# A minibinder against *Methylocystis parvus* serine acetyltransferase

## The starting design

The target is serine acetyltransferase from *Methylocystis parvus*, possibly a single domain of it, and the binder has 78 residues. All structures and binding effects here are computed from modelled interfaces, and none is measured.

Target sequence: MGAGVFFHHSGLGVVINRQAVIGPGCEIGAHVVLGGRSLLKGAPYLEKNVIVHSGAKIIGPVRIGENALIACNSVVLTDVPPNVLVAGVPAIVKKTGINISDYRHVADD

Starting binder: DHAYAQFLAAGGYALILFKDGDKYRLKLFKASEDEDGDNIVLDGNLIASLDKPMTYDEVKEYLKKNYPEEYKRLFEDQ

The binder's fourth strand pairs with a target strand, making backbone hydrogen bonds from I40 to target I16 and from L42 to target V14. Binder F18, K27, F29 and L42 cover a hydrophobic patch that includes target V5, F7 and I22. Target R18 meets binder F7, D38 and I40 and forms a salt bridge with binder E33, while binder L46 rests on target S10.

Each trial makes replacements in the parent sequence, the best binder up to that point.

## The interface rim and the hydrophobic patch

Trial 1 combines E33N, at the salt bridge to target R18, with L46F, beside target S10. Versus the parent sequence, this variant is predicted to bind worse. N33 retains a hydrogen bond to the arginine, and binder F46 and F29 both contact the serine. The lost charge or the added bulk could be responsible.

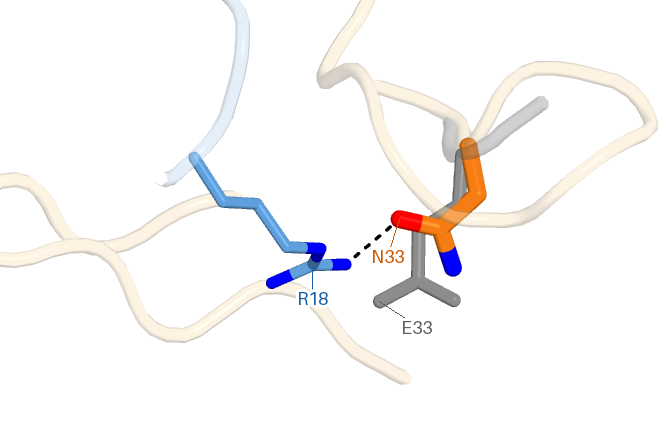
E33N near target R18, with the old side chain gray, the new one orange and target residues blue. Only one of the repeated predictions is pictured each time, with dashes for its possible hydrogen bonds; the text goes by what most predictions agree on, which may be fewer bonds.

Trial 2 makes A3V, A9L, F18Y and E33R. In the parent, A3 lies on target G23 and P24, F18 on target V5 and I22, and A9 and E33 near target R18. The set amounts to a large downgrade in predicted binding. V3 and L9 find no stable partner, and Y18 shifts to target G4 and V5, although binder Y4 gains target Y45. R33 brings a positive charge close to the arginine, so repulsion plausibly contributes.

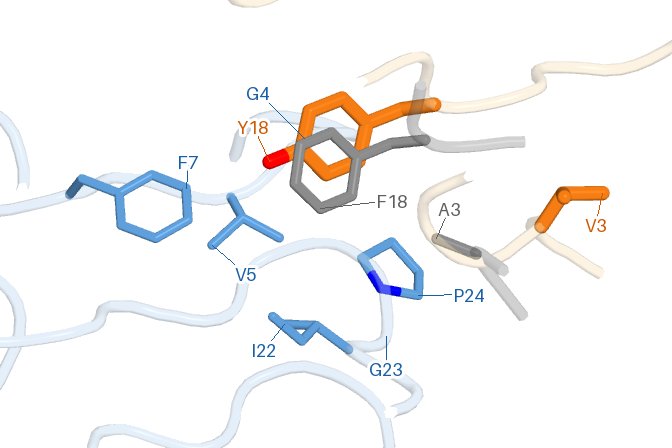
F18Y and A3V with target V5, I22, G23 and P24.

Trial 3, F29Y, adds a hydroxyl to a ring that lies against target F7. Due to this replacement, the modelled interaction is undermined. Y29 contacts target S10 instead, and binder L46 loses that serine. The more polar ring probably suits the aromatic contact less well.

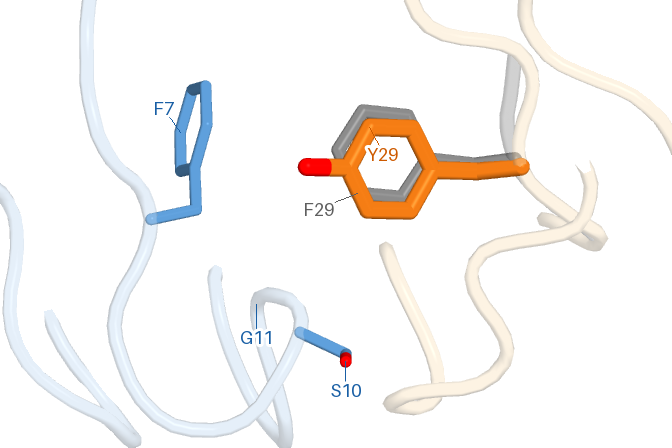
F29Y with target F7, S10 and G11.

Trial 4 makes H2N, Y4V, K27A and L46A. H2 and Y4 graze target P24 and V21, respectively, and L46 contacts target S10. K27 lies along target F7 and hydrogen-bonds to the backbone of target V5. This binder should bind less avidly than the parent. N2 and V4 settle on target P24 and I22, but A27 loses its contacts and A46 hardly reaches the serine. The alanines may leave too much surface uncovered.

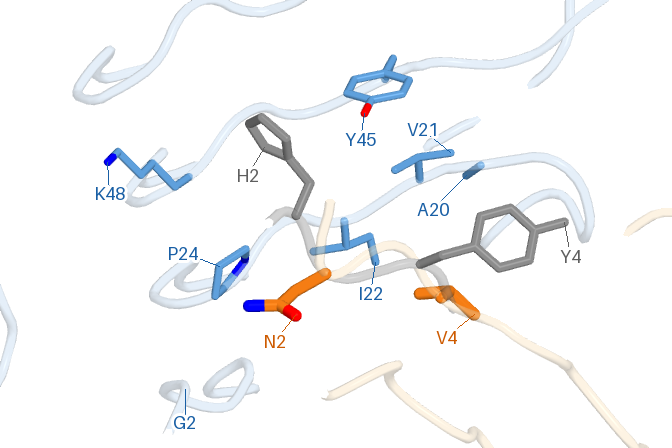
H2N and Y4V with target V21, I22 and P24.

Trial 5 pairs H2L, at the edge of target P24, with F29I, over target F7. So edited, the binder is expected to bind less strongly. L2 reaches target Y45, and binder G44 gains a backbone hydrogen bond to target S10 as L46 loses contact. I29 no longer covers target F7, a loss shared with F29Y that suggests phenylalanine fits best.

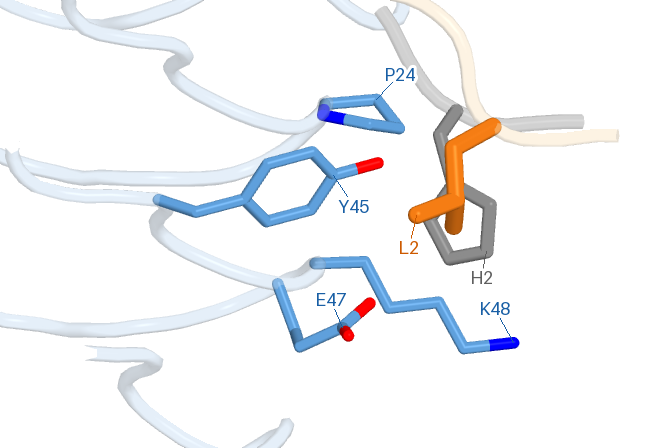
H2L with target P24, Y45, E47 and K48.

## The edge strand, its loops and the neighboring sheet

Trial 6, G44D, replaces a glycine that skims the target loop from H9 to L12. In silico, it should lower affinity sharply. No reliable bound pose emerges. There may be little room for a side chain, or the binder loop may need a backbone shape that glycine adopts most easily.

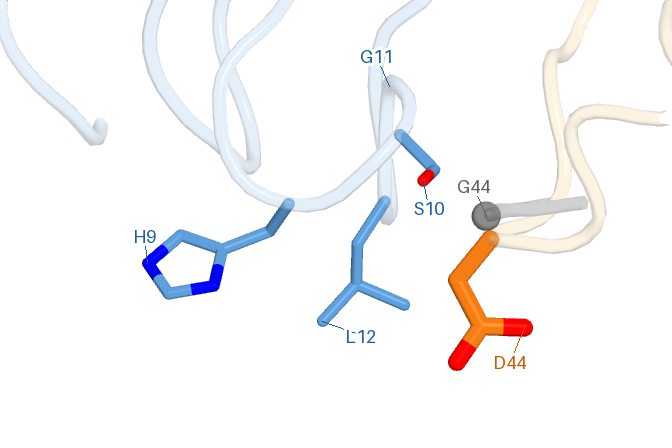
G44D beside target H9, S10, G11 and L12.

Trial 7 makes F18I, D20E, K27M and V41I. F18 covers target V5 and I22, K27 meets target V5 and F7, V41 rests on target V15, and D20 has no stable partner. Versus the parent, the variant is predicted to bind better, and all four replacements are carried forward. I18 contacts target V5, M27 target F7 and I41 target V15, while E20 brushes target A3. Methionine offers lysine's reach without its charge, which may suit this nonpolar surface, but no replacement can be credited individually.

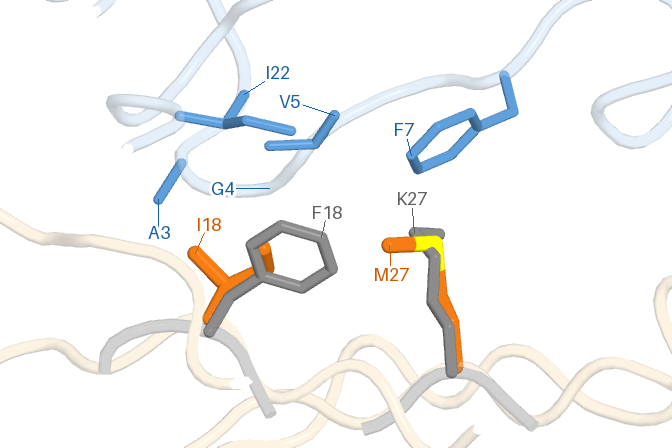
F18I and K27M with target V5, F7 and I22.

Trial 8, G44Q, returns to the glycine beside target H9 to L12. It registers as a major downgrade to predicted binding. Again the complex cannot be placed with confidence. Glutamine is neutral, so charge alone is unlikely to explain the aspartate result.

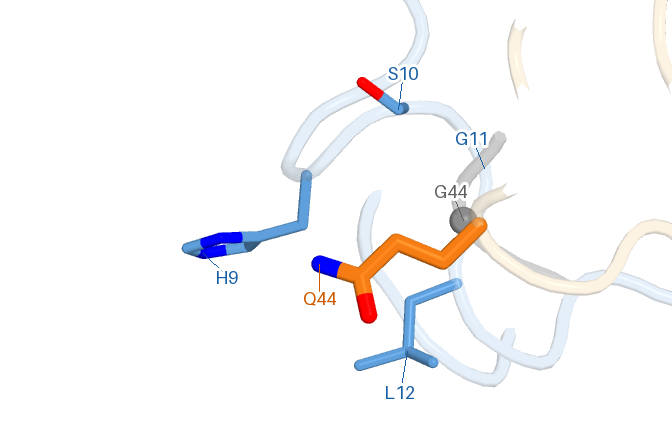
G44Q beside target H9, S10, G11 and L12.

Trial 9 combines E33L, at the salt bridge to target R18, with D43P, where the aspartate lightly touches target G11, L12 and G13. With these replacements, the modelled interaction is essentially undisturbed, and the parent is retained. L33 and P43 only graze target R18 and L12, and binder N39 gains a hydrogen bond to target N17. The salt bridge appears dispensable in this combination, which cautions against blaming trial 1 on its loss alone.

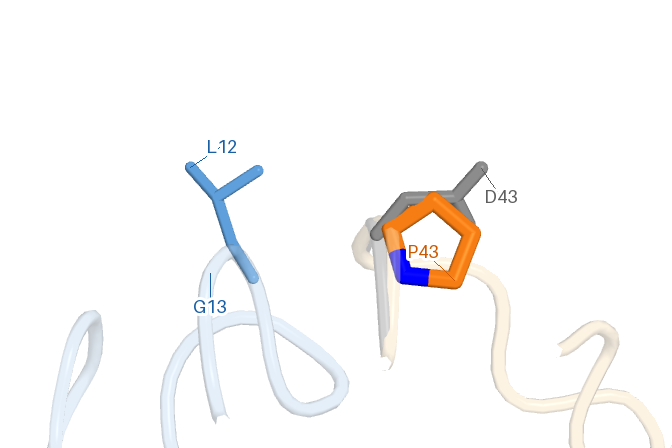
D43P with target L12 and G13.

Trial 10 makes D38N and N45D. D38 shares a backbone hydrogen bond with target R18, and N45 lies at the edge of target S10. This binder should bind far less avidly than the parent. Both contacts persist, although a backbone hydrogen bond between binder A5 and target I22 disappears. Moving a negative charge away from the arginine may matter, but the local contacts do not explain so large a drop.

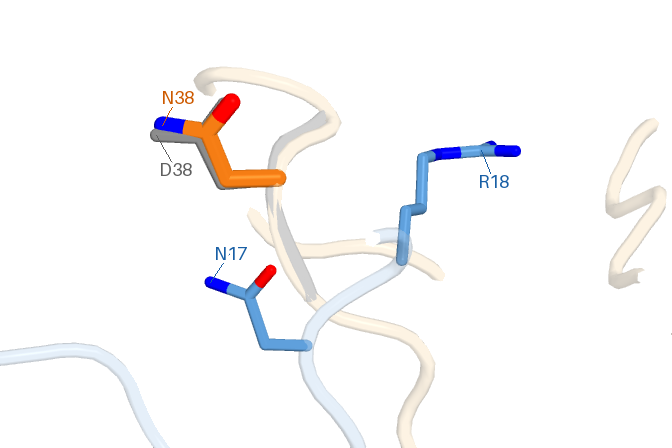
D38N with target N17 and R18.

Trial 11 pairs I18V, against target V5, with G44L, beside target H9 to L12. With both in place, the binder is expected to bind much less strongly. It has no dependable pose. Since replacing G44 alone can do this, the trial says little about valine at position 18.

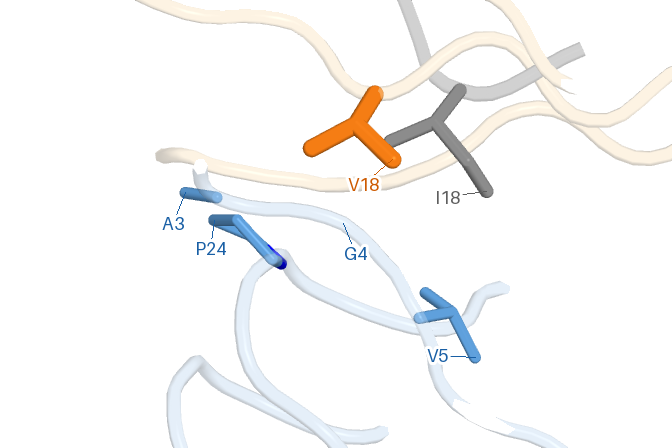
I18V with target A3, G4, V5 and P24.

Trial 12 combines L46K, on target S10, with E61A, at a helix position with no lasting target contact. In silico, the pair should raise affinity, and both enter the parent sequence. K46 touches the serine only lightly, and A61 stays clear of the target. Lysine may suit the polar rim and alanine may stabilize the helix, but the contacts do not account for the gain.

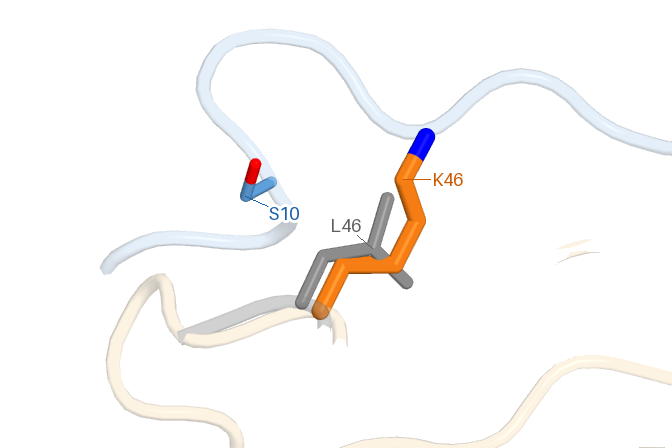
L46K beside target S10.

Trial 13 makes E33D, shortening the acid paired with target R18, and K46H, beside target S10. Versus the parent, the variant is predicted to bind far worse. D33 keeps the salt bridge, H46 lies against the serine, and binder N39 gains a hydrogen bond to the backbone of target N17. Binder I18, however, loses target P24. The binder may have shifted slightly, though the cause remains unclear.

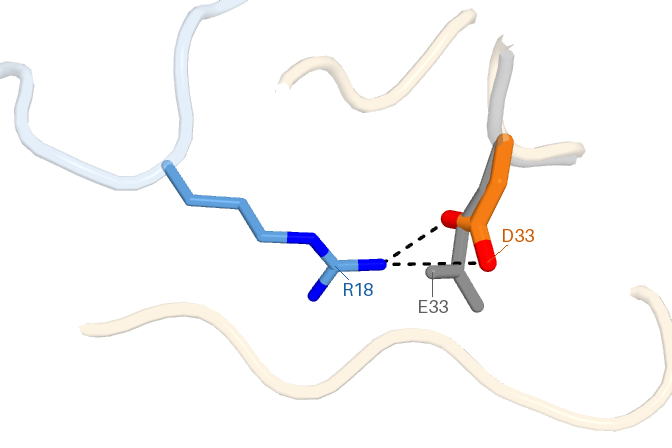
E33D with target R18.

## The first strand and the central contacts

Trial 14, A5S, alters a first-strand alanine with no steady target contact in the current parent. It counts as an upgrade to predicted binding and is kept. S5 rests against target I22 and hydrogen-bonds to its backbone. Binder Y4 also gains contacts with target G23 and P24 and a hydrogen bond to target E47. The small hydroxyl probably satisfies an exposed backbone group and helps seat the binder's N-terminal segment.

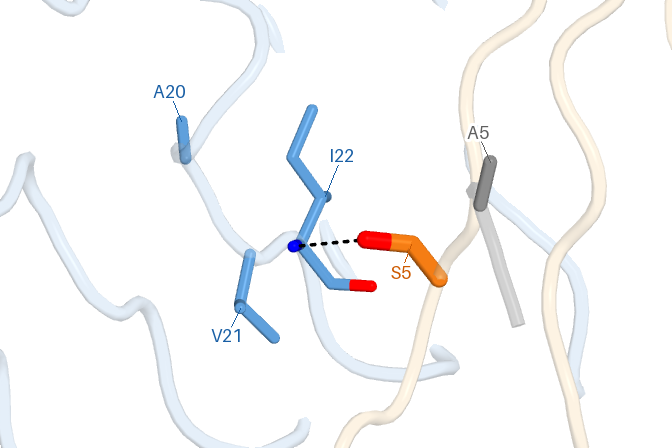
A5S with target A20, V21 and I22, the old binder laid onto the new pose.

Trial 15, N39F, changes an edge-strand residue that lies on target V15. Due to this replacement, the modelled interaction is severely undermined. F39 contacts target I16 and R18 and makes a backbone hydrogen bond to the former. Meanwhile, binder Y4, M27 and F29 lose target K48, V5 and S10, respectively. The bulky ring seems to alter the strand pairing at the expense of the wider interface.

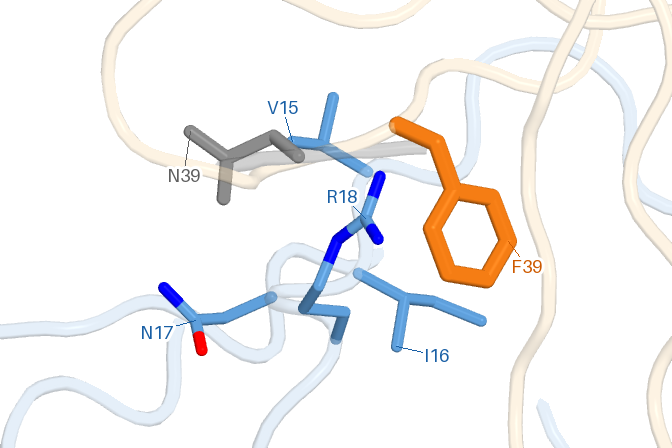
N39F with target V15, I16, N17 and R18.

Trial 16 makes I16R and R25N, where binder I16 contacts target F7 and binder R25 contacts target A3. This binder should bind much less avidly than the parent. R16 lies on target V5 and F7, while N25 loses contact. Binder A3 and S5 make gains at target P24 and I22, but binder F7 loses target R18 and A20, and binder Y4 loses target K48. A charge inside the hydrophobic patch is a likely cost, although the shorter residue at position 25 may contribute.

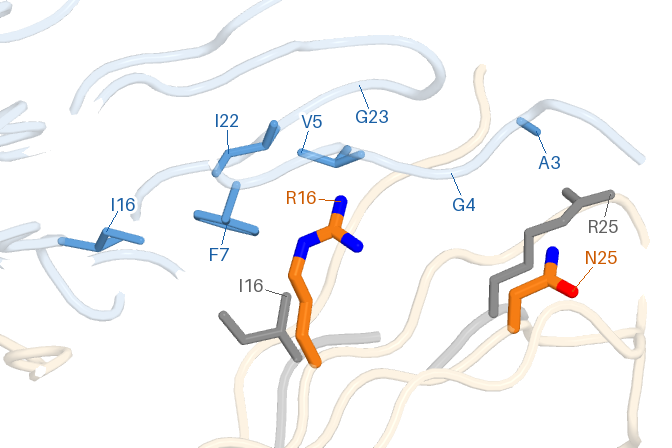
I16R and R25N with target A3, V5 and F7.

Trial 17, D38E, lengthens the residue whose backbone bonds to target R18. Edited this way, the binder is expected to bind about as strongly, and the parent stands. E38 preserves the hydrogen bond. Retaining both that bond and the negative charge probably makes the extra length harmless.

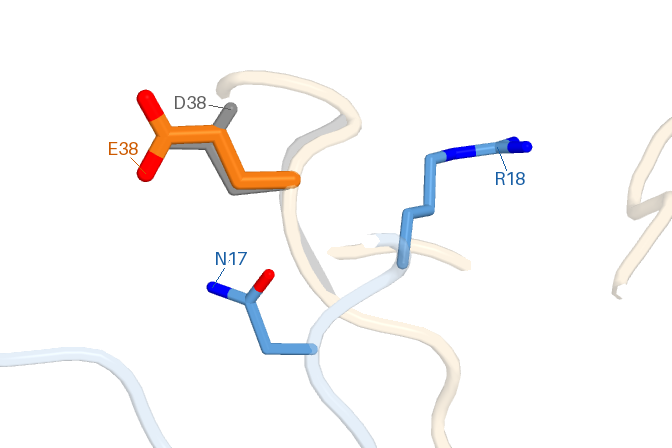
D38E with target N17 and R18.

Trial 18 makes S5V, I18N, G44H and N45T. S5 bonds to the backbone of target I22, I18 covers target V5 and P24, and G44 and N45 skirt the loop around target S10. In silico, the set should lower affinity steeply. No trustworthy pose is found. Losing the glycine could suffice, and removing the hydroxyl and making position 18 polar may add to the cost.

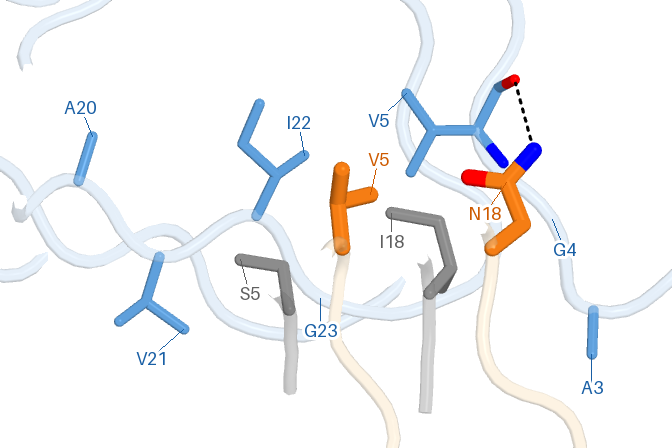
I18N and S5V with target V5, V21 and I22.

Trial 19 makes H2I, A9Q, N39S and G44Y. H2 hydrogen-bonds through the backbone to target Y45, A9 grazes target R18, N39 rests on target V15, and G44 borders target H9 to L12. Versus the parent, the variant is predicted to bind far worse. A pose survives, with Q9 bonding to the arginine and Y44 against target L12, but I2 and S39 make only glancing contacts. Binder L42 loses its backbone bond to target G13, and binder Y4 and F29 lose target K48 and S10. The tyrosine may pry open the end of the strand pairing, though its effect is not isolated.

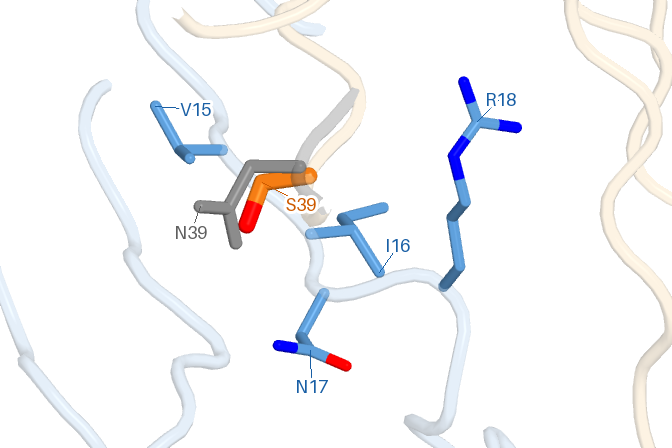
N39S with target V15, I16, N17 and R18.

## What the predictions favor

The best design comes from trial 14 and carries A5S, F18I, D20E, K27M, V41I, L46K and E61A. Its interface is modelled with confidence, and it is predicted to bind far better than the starting design.

Final binder: DHAYSQFLAAGGYALILIKEGDKYRLMLFKASEDEDGDNIILDGNKIASLDKPMTYDEVKAYLKKNYPEEYKRLFEDQ

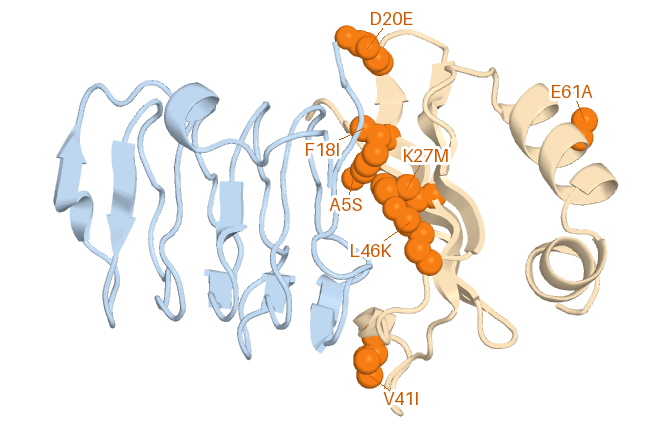
The final complex, with the target pale blue, the binder pale orange and side chains that differ from the start as orange spheres.

The predictions favor a binder that pairs its backbone with target G13, V14, I16 and R18 through positions 38, 40 and 42. Nonpolar side chains at binder positions 16, 18, 27, 29 and 42 cover the patch around target V5 and F7, with phenylalanine preferred at 29. Binder I41 covers target V15, and binder F7 spans target I16, R18, A20 and I22, although replacements of that phenylalanine are untested.

At the margins, the clearest preference is for serine at binder position 5, bonding to the backbone of target I22, with binder Y4 alongside reaching target E47. Near target R18, either acid serves at position 38, and glutamate at 33 is suitable but apparently not essential. Lysine at 46 is favored as tested together with A61.

The models argue most consistently against replacing binder G44. They also disfavor phenylalanine at 39 and, on evidence from combined replacements, arginine in the hydrophobic patch or facing target R18.